The target is a DUF2237 domain-containing protein from Chytriomycetaceae.

Target sequence: MFSRRIIASLRAPTLPIRPPSKLTVNQHRYFALHRQSTMPNSHASTQLNVYGEPMSTCCTNPMTGFFRTGSCETDEVNDVGIHTVCVRITSAFLDHQKELGNDLKTPRKEFGFPGLKDGDRWCVCARRWKQSIDDGVVAKVILQSTHIKTLRVLGMSVQDLQQYSE

Starting minibinder: QDVDYDREFARMLIVTYGLTEEEAKEVVEYIKKQGYALEDYQAHMLAKELIKKSVESGKSIREVLEE

Backbone model:
């Protein structure tokens, strides 16, 4: 086992809050499961869109975003899928993603996932969006609501993304 | 753009939820066996549900996975 390698890859300076010495492992996990910023959200952080501007809301009905804030916010640890692209959903996109193992149509109440329909806006995994584009299934993106990390993750310029803009 | 999702997902489990290395490996393997891609939101939600079951029942992660 490469435990030192895993630890080394996890030694980023932004490690989460150390658990209090008197909490059990289960209490720590309970807090992590329900962690919301206890700090005011007004100044927690400003995440930028692909233009370098404060990112706009993607959608609040259905409430989207990996953190369910309505915006395509991301972080370095929790959002493994990098759900940074605000996509105008189409039936073709949904069908294509379902064929590739990403069923975005079926509600999953146990996961707090509403199921998506044609016309919805949703924060989609960047590489899943790119997968669809590469396969010729184009779903338009709302660039003002698409996180700047998308550029680096996909190796695309703003100009590249603009051709898919809604 | 070859992402090692096994490693990144395991890292998330360890850093965020305090799983041991062995627990994280077992959860990753279970999720993949259920047919989820680790990059997808549903994989993260399944992991949260498994951890939630462990916390609420007092069962270990392994015991929950064996249900």
């Amino acid at each position: 086992m490469f435990s030192r390698r895993i630890i080394a890859s996890l030694r980023a300076p932004t490690l989460p809050i150390r658990p209090p010495s008197k909490l059990t492992v289960n209490q720590h996990r309970y807090f992590a499961l329900h962690r919301q910023s206890t700090m005011p959200n007004s100044h927690a952080s400003t995440q930028l869109n692909v233009y370098g501007e404060p990112m706009s809301t993607c959608c609040t009905n259905p409430m989207t975003g990996f953190f369910r804030t309505g915006s395509c916010e991301t972080d370095e640890v929790n959002d493994v899928g990098i759900h940074t692209v605000c996509v105008r959903i189409t039936s073709a996109f949904l069908d294509h993603q379902k064929e590739l193992g990403n069923d975005l149509k079926t509600p999953r109440k146990e996961f707090g996932f509403p199921g998506l329909k044609d016309g919805d806006r949703w924060c989609v995994c960047a590489r899943r969006w790119k997968q669809s584009i590469d396969d010729g299934v184009v779903a338009k993106v709302i660039l003002q609501s698409t996180h700047i990390k998308t550029l680096r993750v996909l190796g695309m310029s703003v100009q590249d993304l603009q051709q898919y803009s809604e | 753009q070859d992402v090692d999702y096994d490693r990144e997902f395991a890292r998330m489990l360890i850093v965020t939820y305090g799983l041991t290395e062995e627990e994280a490996k077992e959860v990753v393997e279970y999720i993949k066996k259920q047919g989820y891609a680790l990059e997808d939101y549903q994989a993260h939600m399944l992991a949260k549900e498994l951890i939630k079951k462990s916390v609420e029942s007092g069962k270990s992660i392994r015991e929950v996975l064996e249900e």

Every structure and every effect on binding described here is predicted by computation, not measured.

## Mutant 1

Q: The binder's Tyr36 hydrogen-bonds to the target's Arg108 and packs against its Phe111. What does Tyr36Arg do?

A: Predicted affinity is lower, so the starting sequence remains the working design. The arginine still reaches Phe111, but it trades the hydrogen bond for a positive charge beside Arg108, which probably repels it.

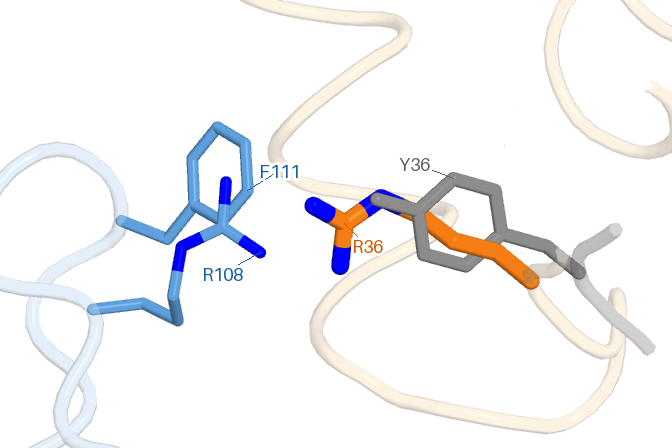
Tyr36Arg near Arg108 and Phe111, with the old side chain gray, the new one orange and target residues blue. Here and below, any dashes link polar atoms that lie close in one sampled model; the discussion ignores those that don't recur across predictions.

## Mutant 2

Q: Gln1 grazes the target's Arg127, Val153 and Leu154, while Phe9 rests on its Val80. How does Gln1Tyr/Phe9Tyr fare?

A: Predicted affinity is much lower, and both swaps are dropped. Tyr1 grazes Arg127 and Tyr9 keeps Val80, but the binder's Arg11 and Val15 lose the target's Glu76 and Val77. The first helix may be disturbed, though neither swap can be singled out.

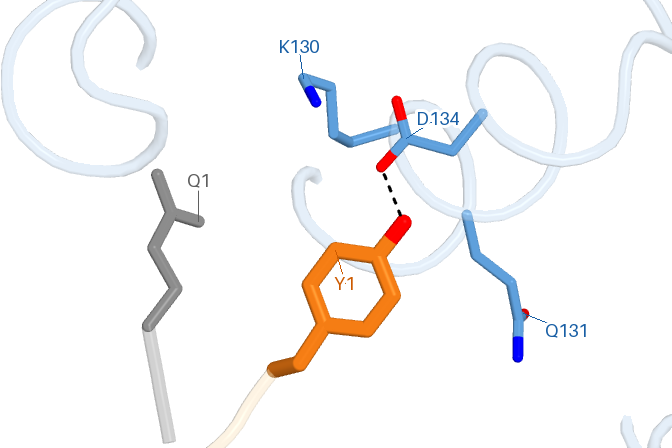
Gln1Tyr near target Lys130, Gln131 and Asp134, with the old binder laid onto the new pose.

## Mutant 3

Q: Glu23 forms a salt bridge with the target's Arg29. What follows from Glu23Lys?

A: The reversed charge lowers predicted affinity and is not kept. Lys23 finds no steady partner, the binder shifts, and its Tyr17 loses a backbone hydrogen bond to Arg29. The salt bridge likely helps hold the binder in position.

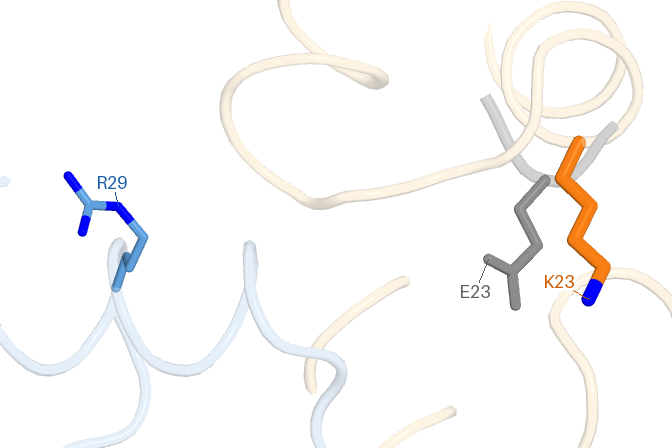
Glu23Lys beside target Arg29.

## Mutant 4

Q: Glu49, in the third helix, lies against the target's Phe111. What happens with Glu49Ile?

A: Predicted affinity is higher, and this mutant becomes the working design. Ile49 packs against both Phe111 and the target's Glu110. A branched hydrocarbon probably suits the aromatic ring better, and it removes a negative charge near Glu110.

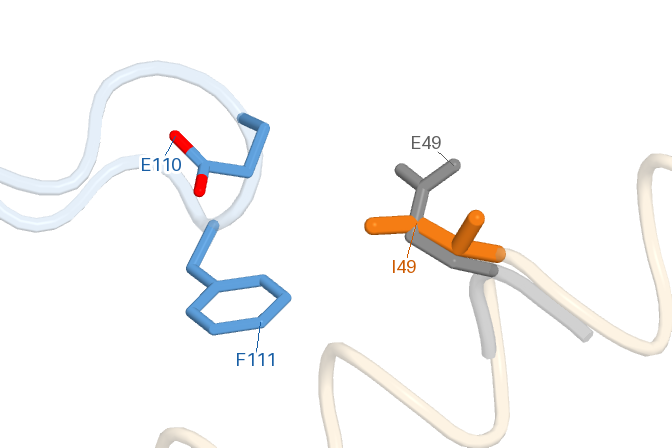
Glu49Ile beside target Glu110 and Phe111.

## Mutant 5

Q: Met12 contacts the target's Val77, and Val55 its Arg29 and Tyr30. What is the effect of Met12Trp/Val55His?

A: The pair is discarded, with far lower predicted affinity. The binder can no longer be placed with confidence, so its new contacts are unknown. Either ring might be too bulky for its site.

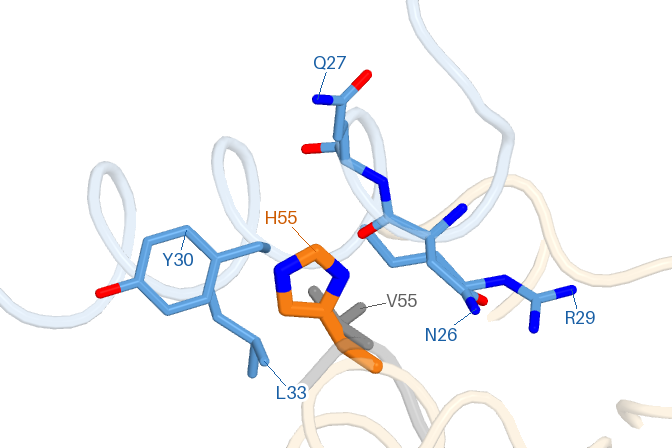
Val55His near target Asn26, Gln27, Arg29, Tyr30 and Leu33.

## Mutant 6

Q: Tyr17 packs against the target's Ala32 and Leu33, and its backbone hydrogen-bonds to Arg29. Gln42 touches the target's Phe111. How does Tyr17Phe/Gln42His compare?

A: Predicted affinity is higher, so both swaps join Ile49 in the working design. Phe17 keeps the same contacts, while His42 reaches the target's Phe113 as well as Phe111. Shedding a hydroxyl at a nonpolar patch could help, as could adding a ring among aromatics, but the credit cannot be divided.

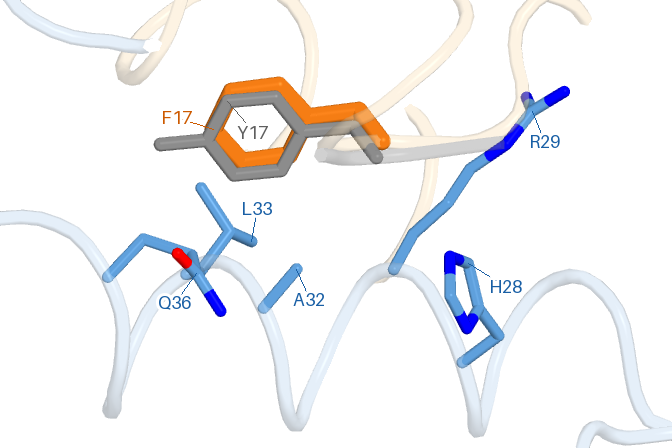
Tyr17Phe near target His28, Arg29, Ala32, Leu33 and Gln36.

## Mutant 7

Q: Arg11 hydrogen-bonds to the backbone of the target's Glu76, and His42 sits against its Phe111 and Phe113. What does Arg11Glu/His42Tyr do?

A: Predicted affinity is much lower, and neither swap stays. Tyr42 keeps both rings and adds a hydrogen bond to the backbone of the target's Asp103, but Glu11 has no stable contact. Replacing a hydrogen-bond donor with an acid near Glu76 is a plausible cause, though it is not tested alone.

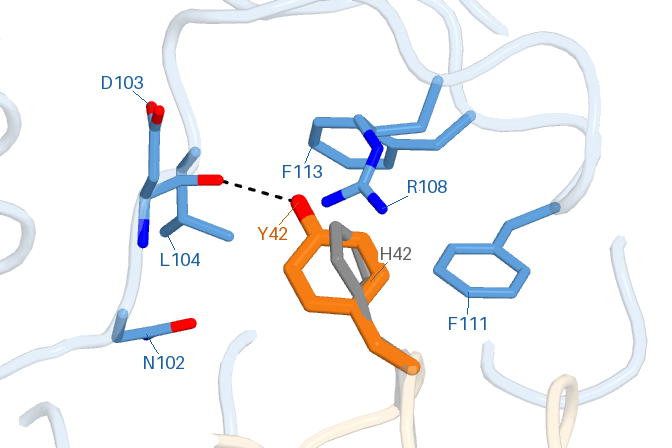
His42Tyr near target Asn102, Asp103, Leu104, Arg108, Phe111 and Phe113.

## Mutant 8

Q: Glu39 touches the target's Cys125 and forms a salt bridge with its Arg128. What comes of Glu39Ala?

A: Predicted affinity is about the same, so the working design stands. Ala39 only brushes the target's Gly81, His83 and Cys125. The salt bridge apparently contributes little.

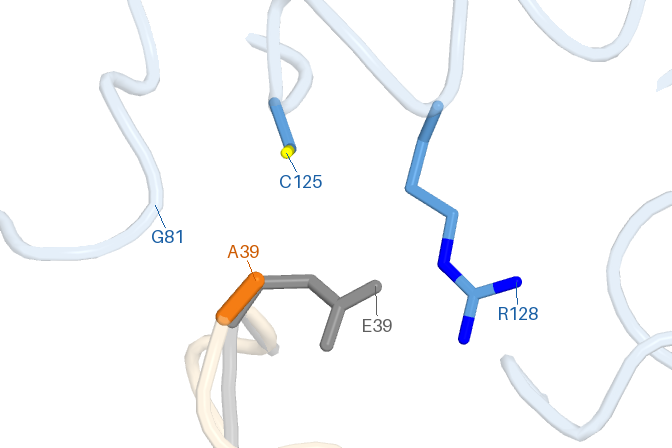
Glu39Ala near target Gly81, Cys125 and Arg128.

## Mutant 9

Q: Tyr41 packs against the target's Phe66 and Arg68 and hydrogen-bonds to the backbone of its Phe111. How does Tyr41Glu fare?

A: Predicted affinity barely moves, and Tyr41 stays. Glu41 forms a salt bridge with Arg68, hydrogen-bonds to the target's His83 and Trp122, and touches its Phe113. These polar contacts may offset the lost aromatic packing.

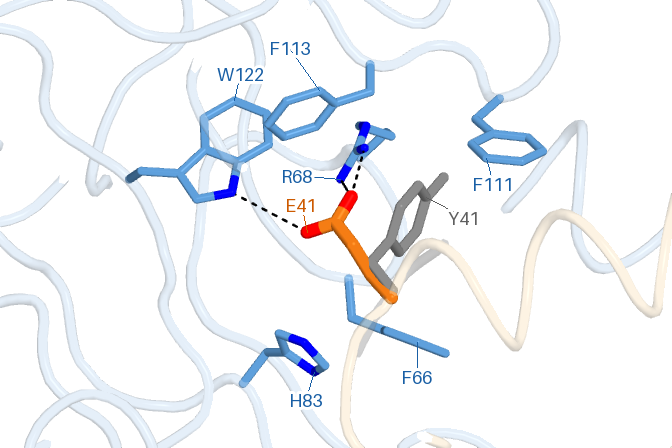
Tyr41Glu among target Phe66, Arg68, His83, Phe111, Phe113 and Trp122.

## Mutant 10

Q: Leu46 rests on the target's Phe111. What happens with Leu46Ser?

A: The swap leaves predicted affinity essentially unchanged and is not adopted. Serine still touches Phe111, suggesting that a large side chain is unnecessary here.

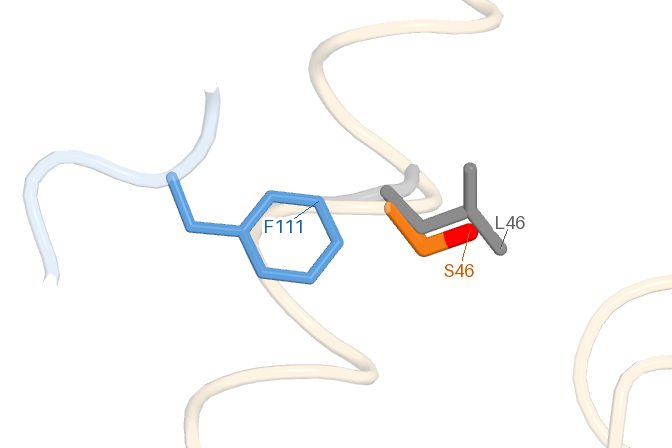
Leu46Ser beside target Phe111.

## Mutant 11

Q: Leu19 packs against the target's Arg29, and Leu38 grazes its Val80. What is the effect of Leu19Ala/Leu38Arg?

A: Predicted affinity is lower, so both leucines remain. Ala19 hardly reaches Arg29, while Arg38 still only grazes Val80. Lost packing around Arg29 may be responsible, although the added charge could also matter.

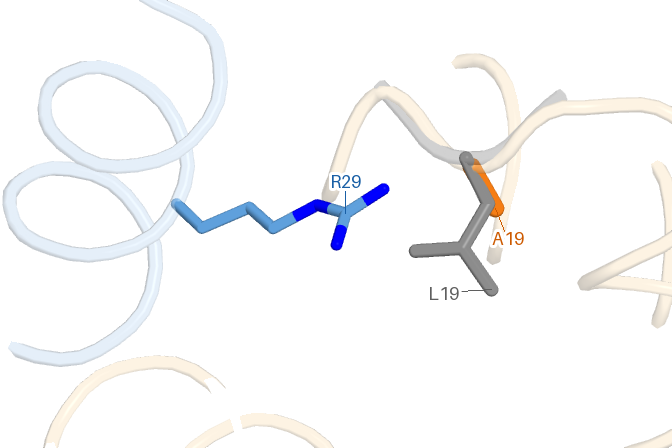
Leu19Ala beside target Arg29.

## Mutant 12

Q: Gln1 makes only slight contact with the target's Arg127. What does Gln1Met do?

A: There is no clear change in predicted affinity, and Gln1 is retained. Met1 does pack against Arg127, but contact at a probably mobile chain end seems to add little.

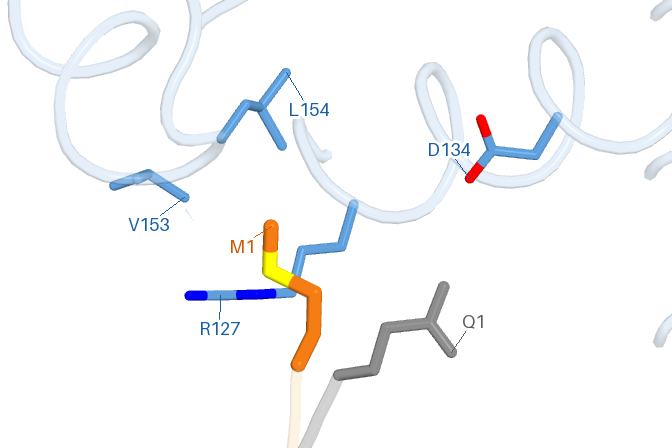
Gln1Met near target Arg127, Asp134, Val153 and Leu154.

## Mutant 13

Q: Ile51 lies against the target's Arg29 and Leu33. What follows from Ile51Tyr?

A: This mutant has lower predicted affinity and is set aside. Tyr51 merely brushes the target's Gln27, and the binder shifts, costing its Phe17 the contacts with target Arg29 and Ala32. The ring is probably too large for the space isoleucine fills.

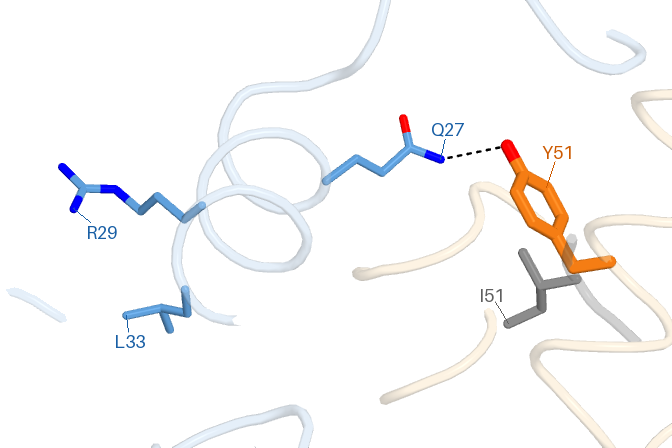
Ile51Tyr near target Gln27, Arg29 and Leu33.

## Mutant 14

Q: Glu39 contacts the target's Cys125 and Arg128, and Leu46 its Phe111. How does Glu39Gln/Leu46Ile compare?

A: Predicted affinity holds level, leaving the working design as it is. Gln39 packs against Arg128 without a salt bridge, and Ile46 keeps Phe111. Both positions again look tolerant.

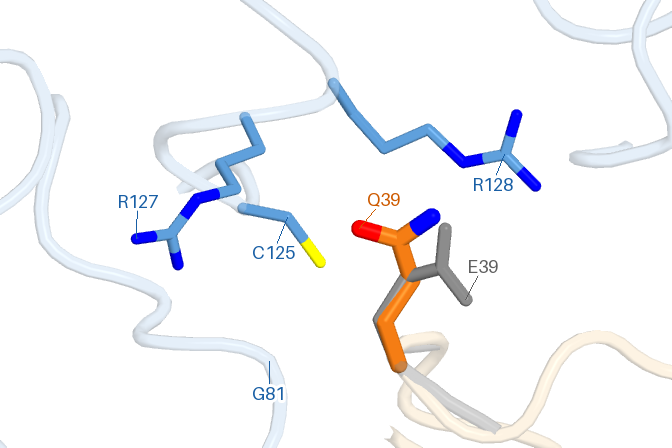
Glu39Gln near target Gly81, Cys125, Arg127 and Arg128.

## Mutant 15

Q: Gln1 grazes the target's Arg127, and Tyr5 packs against its Val80. What comes of Gln1Asp/Tyr5Trp?

A: Neither swap is kept, as predicted affinity is similar. Asp1 has no steady contact, while Trp5 spans Val80 and Arg127. The larger ring fits, with no evident net benefit for the pair.

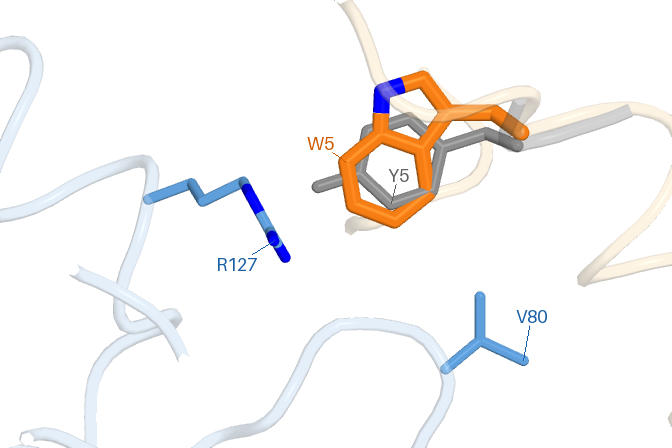
Gln1Asp/Tyr5Trp at position 5, beside target Val80 and Arg127.

## Mutant 16

Q: Ser57 has no steady contact with the target. What does Ser57Trp do?

A: Predicted affinity stays roughly where it was, and Ser57 remains. Tryptophan finds no partner either, presumably because this position lies outside the interface.

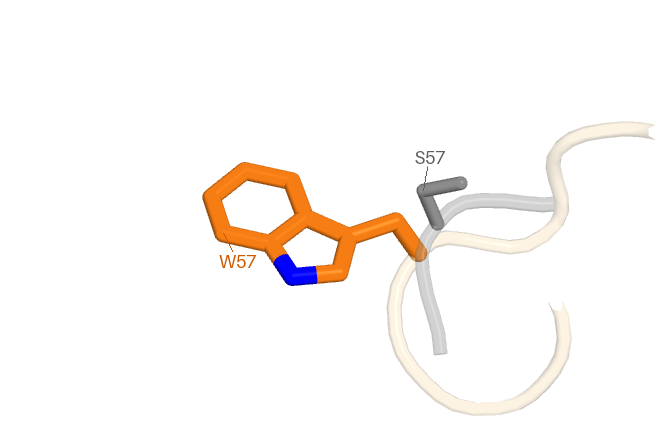
Ser57Trp, with no target residue close enough to be drawn.

## Mutant 17

Q: Tyr5 rests on the target's Val80. What happens with Tyr5Leu?

A: The change in predicted affinity is negligible, so Tyr5 stays. Leu5 scarcely reaches Val80, but the binder's Phe9 now packs there and may compensate.

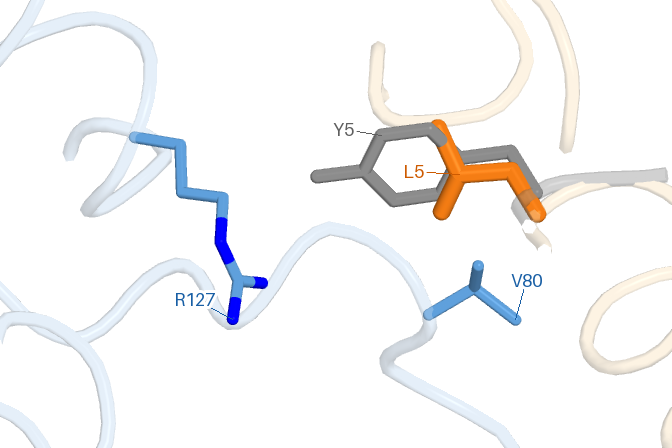
Tyr5Leu near target Val80 and Arg127.

## Mutant 18

Q: Tyr36 hydrogen-bonds to the target's Arg108 and touches its Phe111, while Ile49 packs against its Glu110 and Phe111. How does Tyr36Ala/Ile49Thr fare?

A: Predicted affinity is lower, and the pair is dropped. Ala36 loses both contacts, and Thr49 only skims Phe111. Less coverage of that ring and the missing hydrogen bond probably account for the result, though each swap's share is unknown.

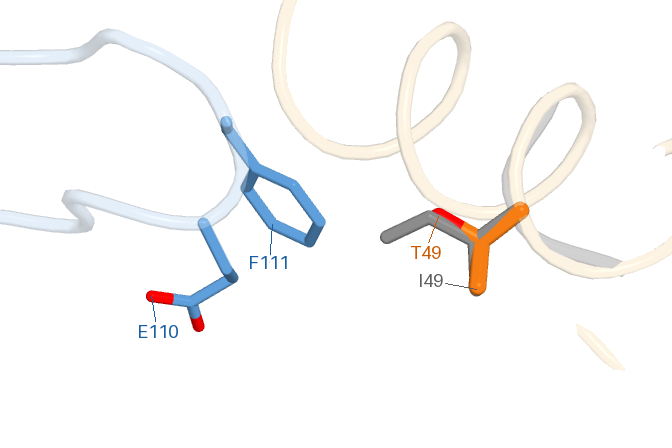
Ile49Thr beside target Glu110 and Phe111.

## Mutant 19

Q: Phe17 packs against the target's Ala32 and Leu33, with a backbone hydrogen bond to its Arg29. Leu38 grazes the target's Val80. What is the effect of Phe17Leu/Leu38His?

A: With far lower predicted affinity, this mutant is not carried forward. Leu17 keeps its packing but loses the hydrogen bond, and His38 makes no steady contact. The binder's Arg11, Met12 and Val15 lose contacts with the target's Glu76 and Val77. Either swap might have unsettled the first helix.

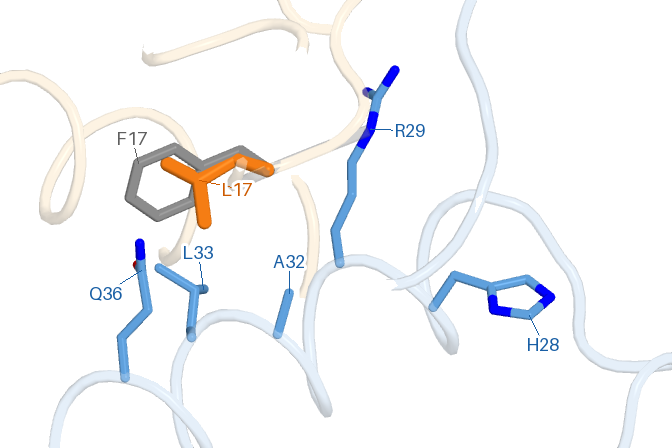
Phe17Leu near target His28, Arg29, Ala32, Leu33 and Gln36.

## What the target wants

The best design is mutant 6, which carries Tyr17Phe/Gln42His/Glu49Ile. Its predicted affinity is much higher than that of the start, and its interface is modelled with confidence.

Final sequence: QDVDYDREFARMLIVTFGLTEEEAKEVVEYIKKQGYALEDYHAHMLAKILIKKSVESGKSIREVLEE

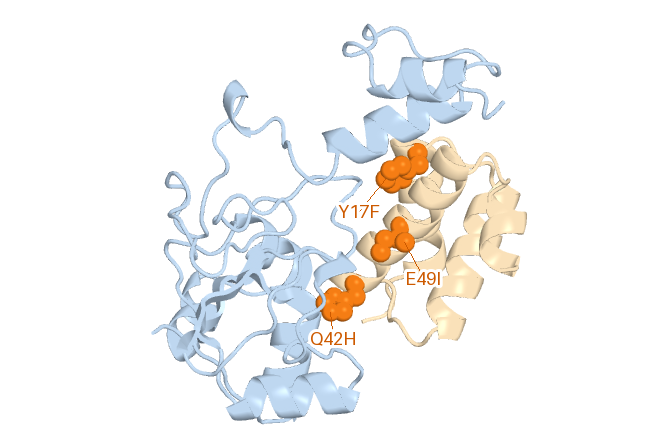
The final complex, with the target pale blue, the binder pale orange and side chains that differ from the start as orange spheres.

Around the target's Phe111, the predictions favor nonpolar and aromatic packing. Isoleucine at binder position 49 is the only improvement shown by a single swap. Tyr36 adds a hydrogen bond to the target's Arg108, and His42 extends the packing to its Phe113.

At the target helix bearing Arg29, Ala32 and Leu33, they favor an acid at binder position 23 and a compact hydrophobic residue at 51. Paired swaps also point, less firmly, to phenylalanine at 17 and leucine at 19. Along the target's loop from Glu76 to Val80, the binder's Arg11 and Met12 appear worth keeping, as does the barely contacting Leu38, though none was changed alone.

Binder positions 1, 5, 39, 41, 46 and 57 each accept substitutions with little predicted effect, so an extra contact or salt bridge is no guarantee of a gain. The predictions argue against positive charge near the target's Arg29 or Arg108, a bulky ring at binder position 51, and shrinking positions 36 and 49 together.